Engineer: A tryptophan stands out at each end of the site on our target, a helix-turn-helix DNA binding protein.

The target sequence is MNCTKCGQLPKQVRGMCRSCFLADRPWPEQYDEMHAIGRSDWEIAKTMNQDPATFARMAASYGRTLDSVMTQIVRDYRLAKGWAS

The starting minibinder, 74 residues long, is SRAIRRFFAFLTYILWNMNAAEFLEEFEYYKEMYKEMLKKATPKERKEAKREFKRFLRIAKYMFGVDLEDELNN

In silico complex, binder last:
Amino acid sequence: MNCTKCGQLPKQVRGMCRSCFLADRPWPEQYDEMHAIGRSDWEIAKTMNQDPATFARMAASYGRTLDSVMTQIVRDYRLAKGWAS
Amino acid sequence: SRAIRRFFAFLTYILWNMNAAEFLEEFEYYKEMYKEMLKKATPKERKEAKREFKRFLRIAKYMFGVDLEDELNN
């Protein structure tokens, strides 16, 4: 039977293919796993397909402190986004 | 100055959707815009703009792994 999320690959875990299952885990589990293997906060955000503002909100709600460069990127993104809207 | 901060914030914003190759293609254009900004800047604004450009180059290194810090003084 096919994955309940994507419909493209066989079920492997909890009704989902492996890919969809790994992406469905709680935000902090995904973040911490990638952080532990040395991924930058920027790389993690790109992998999770989260724009900088969303990523920062998730990090704050789960008590994860972003590195100083990513914090600067988030600030610049929010400022520029305000102009674009 | 707000204008200087807004310029560099805009550059950071557009980098979000670039890869390293695309960034390097456009970098000379960004550098020329920075140089034009410096020509019109007061001494205070020149200091601020140089600090912001250094910060921008650090962001580029963080995002793309490219080291362009020597461009600060070109």
């Amino acid at each position: 039977m096919n994955c309940t999320k994507c419909g493209q690959l066989p079920k492997q875990v909890r009704g989902m293919c492996r890919s969809c299952f790994l992406a469905d885990r709680p935000w902090p589990e995904q973040y911490d796993e990638m952080h532990a293997i040395g991924r930058s906060d920027w790389e993690i955000a790109k992998t999770m397909n989260q724009d900088p503002a969303t990523f920062a909100r998730m990090a704050a709600s789960y008590g994860r402190t972003l590195d100083s460069v990513m914090t600067q990127i988030v600030r610049d993104y929010r400022l520029a986004k305000g102009w674009a809207s | 100055s707000r204008a200087i901060r807004r310029f560099f914030a805009f550059l950071t914003y557009i980098l979000w959707n670039m890869n390293a190759a695309e960034f390097l293609e456009e970098f000379e254009y960004y550098k020329e815009m920075y140089k034009e900004m410096l020509k019109k800047a007061t001494p205070k604004e020149r200091k601020e703009a140089k600090r912001e450009f250094k910060r921008f180059l650090r962001i580029a290194k963080y995002m793309f792994g490219v080291d362009l810090e020597d461009e600060l003084n070109n």

How do they meet?

Analyst: All structures and outcomes here are computed predictions, with no binding measurements behind them. The binder's helix 1 runs from target W83, past D76 and I73, to W42. Its helix 3 lies against target W42, V69, Q72 and I73.

Engineer: What does R55→H do in the binder's helix 3?

Analyst: R55 hydrogen-bonds to target Q72 and forms a salt bridge with D76. The variant ranks worse than the start. Histidine still rests against Q72 but makes neither polar contact, probably because it is shorter and mostly uncharged.

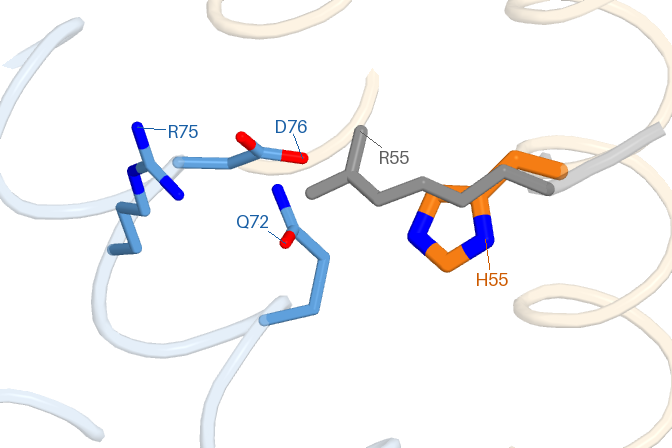
R55→H beside target Q72, R75 and D76, with the old side chain gray, the new one orange and target residues blue. These views use one predicted model apiece and draw its polar contacts as dashes; the discussion ignores those that don't recur across predictions.

Engineer: And R55→Y + Y62→F?

Analyst: Besides that arginine, this replaces binder Y62, which lies against target S40, W42, V69, M70 and I73 and hydrogen-bonds to D67 and the backbone of D41 and W42. The pair ranks far worse. No reliable bound arrangement emerges, so the contacts cannot tell us which mutation is responsible.

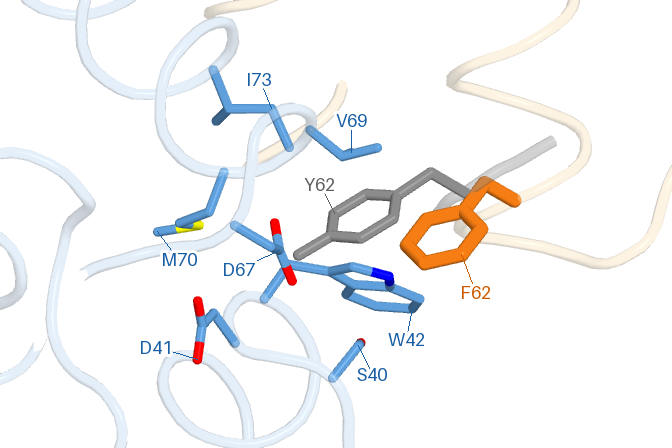
Y62→F among target S40, D41, W42, D67, V69, M70 and I73.

Engineer: What about F7→A in helix 1?

Analyst: Binder F7 has no lasting contact with the target. The ranking hardly moves, and alanine makes no contact either, which suggests the position lies outside the interface.

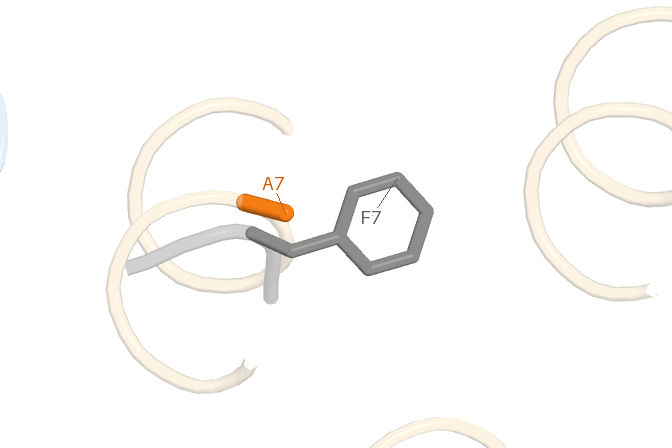
F7→A, with no target residue near enough to draw.

Engineer: And R58→A in helix 3?

Analyst: R58 hydrogen-bonds to target Q72. This variant ranks about level with the start. Alanine loses the contact, so that bond seems dispensable. The start remains the running best.

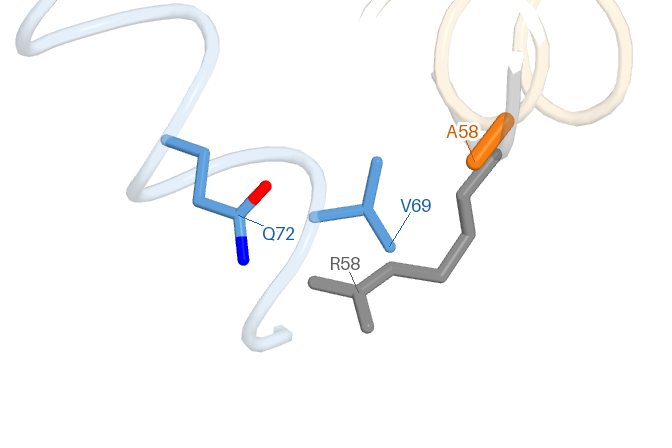
R58→A near target V69 and Q72.

Engineer: How does Y62→E fare?

Analyst: It replaces the tyrosine that reaches target W42, D67 and their neighbors. It ranks better and becomes the running best. Glutamate touches only target V69. Binder W16 gains target I73 and leaves D51, binder I59 gains Q72, binder M63 leaves I73, and R55 loses its salt bridge. The binder may settle differently without the ring, though the contacts don't explain the gain.

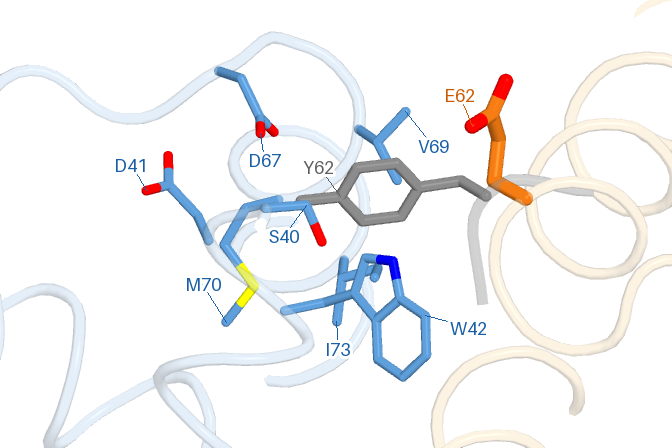
Y62→E with target S40, D41, W42, D67, V69, M70 and I73.

Engineer: With E62 carried forward, what about F10→H + T12→V?

Analyst: In helix 1, F10 leans on target W83, while T12 touches target I73 and hydrogen-bonds to D76. The ranking is essentially unchanged. H10 only grazes target A80, and V12 covers I73 and D76 without the hydrogen bond. Valine's similar shape may suffice, though the R55 salt bridge also returns and could mask a loss.

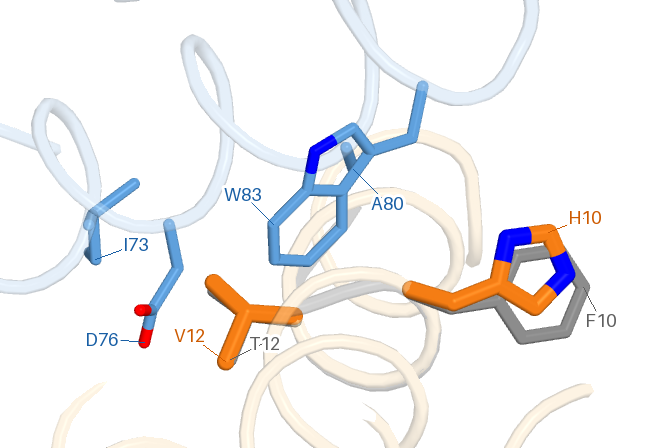
F10→H + T12→V against target I73, D76, A80 and W83.

Engineer: And R5→E + R6→Q, early in helix 1?

Analyst: R5 brushes target L79, and R6 rests on target W83. The variant ranks about even with the running best. Neither replacement holds a steady contact, so these arginines probably contribute little.

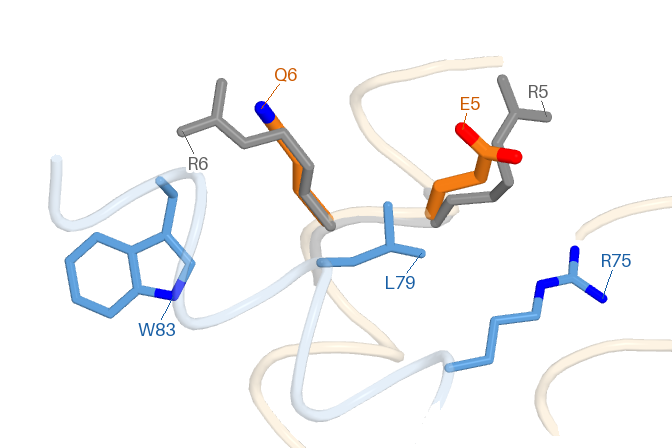
R5→E + R6→Q near target R75, L79 and W83.

Engineer: What happens with R6→P + A9→M?

Analyst: R6 meets target W83, and a turn along the helix A9 sits against target D76 and L79. This ranks far worse, although both new residues keep those partners. Proline may disturb the helix or methionine may crowd the interface, but the pair doesn't separate those possibilities.

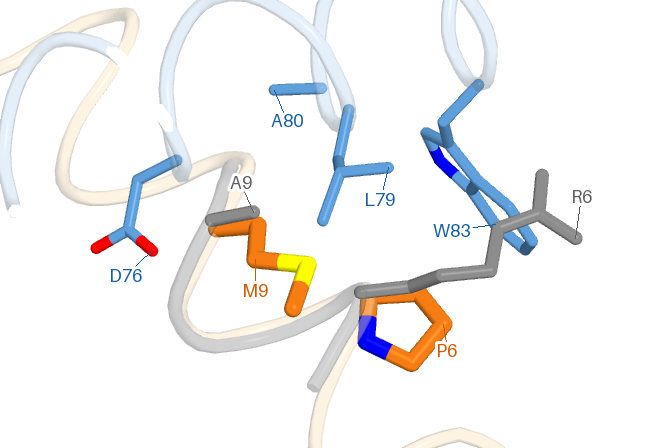
R6→P + A9→M beside target D76, L79, A80 and W83.

Engineer: And A9→F alone?

Analyst: Replacing that same alanine against target D76 and L79 ranks far worse too. Phenylalanine keeps both contacts and adds target R75, A80 and W83. More contact need not mean a better fit, and a small residue here probably lets the helices lie close together.

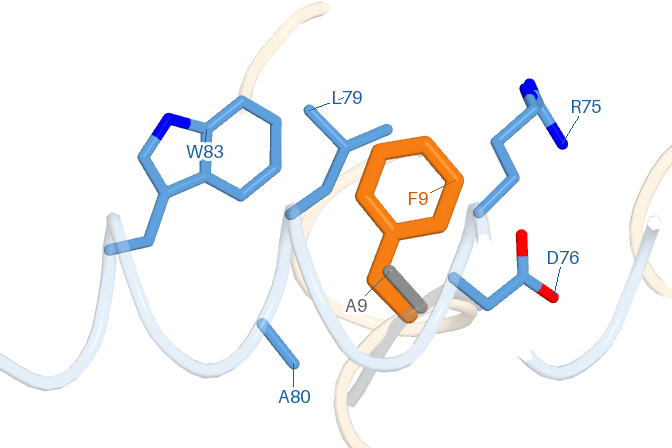
A9→F among target R75, D76, L79, A80 and W83.

Engineer: What about R6→E + Y13→F?

Analyst: R6 touches target W83, and Y13, further along helix 1, lies across target Y77, A80 and K81. There is no real change in rank. Both replacements keep those contacts, suggesting that the ring at binder position 13 matters more than its hydroxyl.

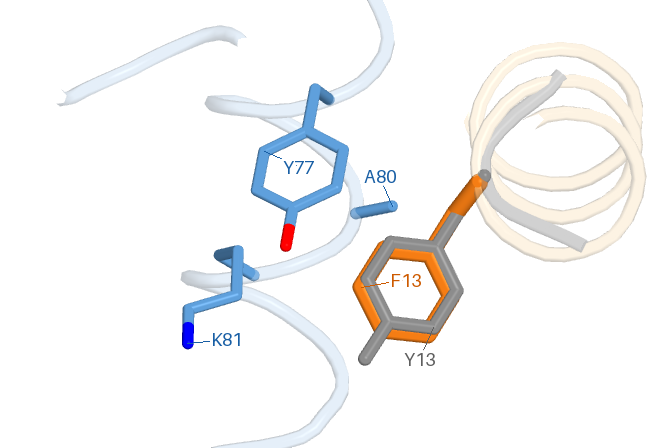
Y13→F against target Y77, A80 and K81.

Engineer: How about W16→R, also in helix 1?

Analyst: W16 nestles among target W42, A45, K46, P52, M70 and I73, with a backbone hydrogen bond to K46. The variant ranks far worse, and the binder can no longer be placed with confidence. A flexible, charged arginine is presumably a poor substitute for a broad ring in this largely nonpolar pocket.

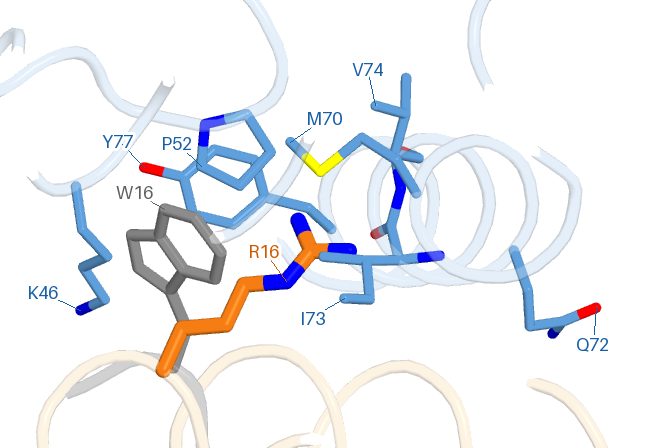
W16→R laid onto the earlier design's pose, with target K46, P52, M70, Q72, I73, V74 and Y77.

Engineer: And A9→H + W16→Q?

Analyst: These replace the alanine against target D76 and L79 and the tryptophan in that pocket. Again the ranking is far worse, with no dependable pose. Added bulk at position 9 and the lost ring at 16 could each contribute.

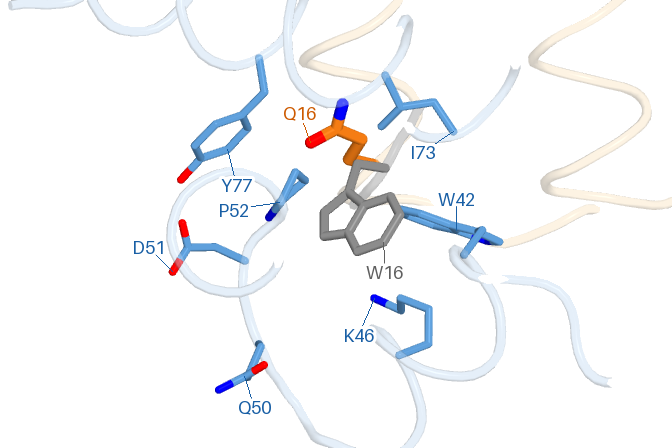
W16→Q with target W42, K46, Q50, D51, P52, I73 and Y77.

Engineer: What does R6→L + R58→W do?

Analyst: In the running best, which still carries only Y62→E, R6 rests on target W83 and R58 has no steady partner. The pair ranks better and is carried forward. L6 meets target L79, and W58 spreads over target S68, V69 and Q72. Binder R55 packs less against Q72 but regains its salt bridge, and binder M63 returns to target I73. Added nonpolar packing plausibly helps, though neither mutation can be credited alone.

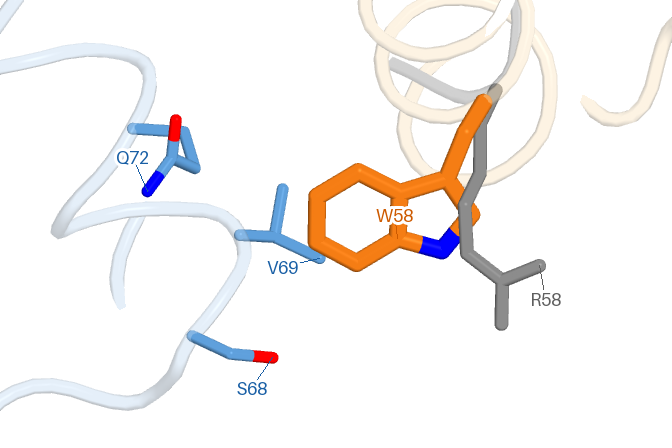
R58→W beside target S68, V69 and Q72.

Engineer: On that design, what about R55→E?

Analyst: R55 bonds to target Q72 and D76, but also sits near the like charge of target R75. Reversing its charge ranks worse. Glutamate only skims Q72 and R75, and binder M63 slips off target I73. The lost polar contacts likely matter, and D76 may repel the acid.

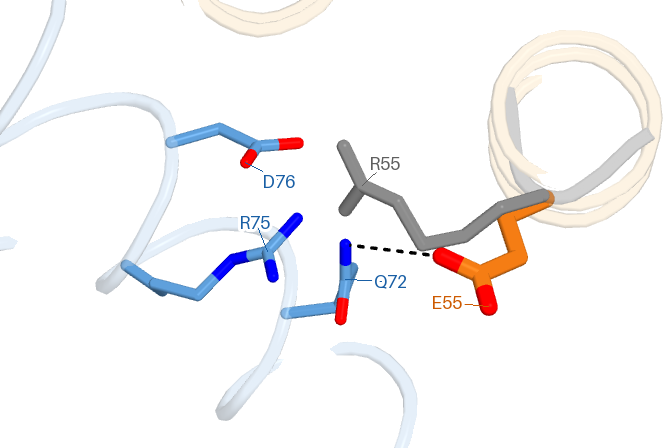
R55→E near target Q72, R75 and D76.

Engineer: And R55→H in this background?

Analyst: The arginine's partners are again target Q72 and D76, and the variant ranks worse. Histidine makes only glancing contact with Q72. Since a mostly neutral residue also falls short, arginine's reach and hydrogen bonding seem to count.

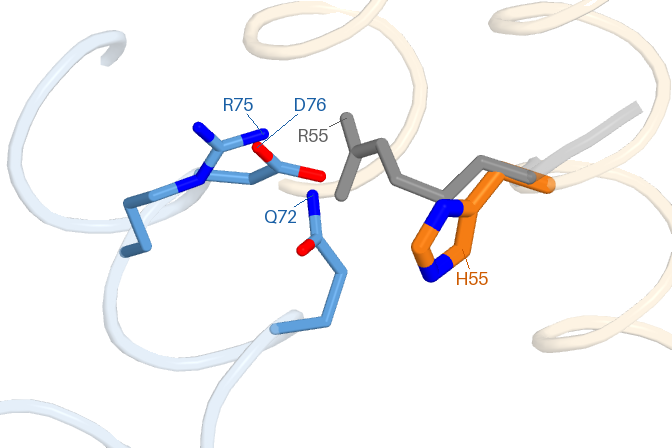
R55→H with target Q72, R75 and D76.

Engineer: What about R5→I?

Analyst: Binder R5 lightly touches target R75 and L79. The rank stays about where it is. Isoleucine touches them just as lightly, probably sitting too far out to bury much surface.

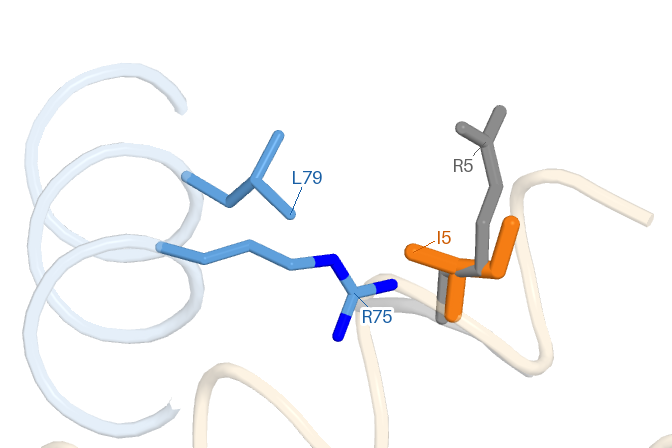
R5→I near target R75 and L79.

Engineer: And N17→D?

Analyst: N17, beside W16 in the binder's helix 1, has no persistent target contact. The result is roughly a tie, so the running best stands. Aspartate just reaches target K46, apparently too loosely for the opposite charges to matter.

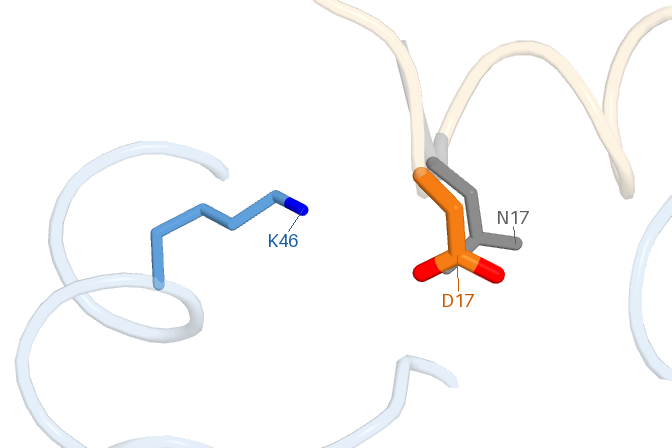
N17→D beside target K46.

Engineer: Which design is best overall?

Analyst: The one carrying R6→L + R58→W + Y62→E. It ranks far better than the start, and its interface is confidently predicted.

Its sequence is SRAIRLFFAFLTYILWNMNAAEFLEEFEYYKEMYKEMLKKATPKERKEAKREFKRFLWIAKEMFGVDLEDELNN

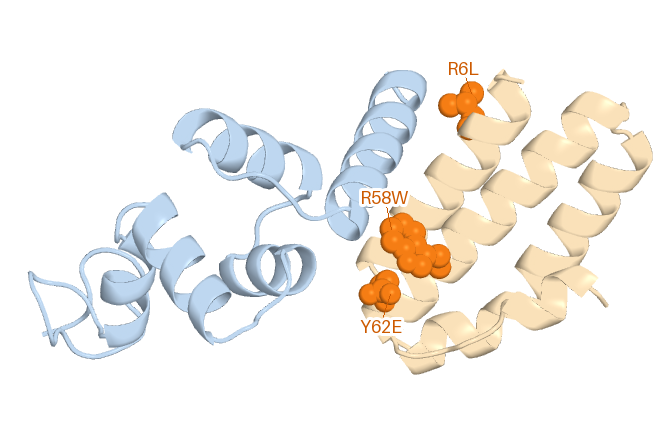
The final complex, with the target pale blue, the binder pale orange and side chains that differ from the start as orange spheres.

Engineer: So what does this target want from a binder?

Analyst: On helix 1, the predictions favor tryptophan at 16 in the pocket by target W42, and a small alanine at 9 against target D76 and L79. They accept tyrosine or phenylalanine at 13 over target Y77, and threonine or valine at 12 against target I73.

On helix 3, they favor arginine at 55 reaching target Q72 and D76, and glutamate over tyrosine at 62. Binder I59 and M63 supply nonpolar contact with target I73, though neither is varied. Leucine at 6 and tryptophan at 58 are favored as a pair, while positions 5, 7 and 17 tolerate the changes tried.

The predictions argue against bulk at 9, polar replacements for W16, and histidine or glutamate at 55. Proline at 6 is also suspect, though it is never tested alone.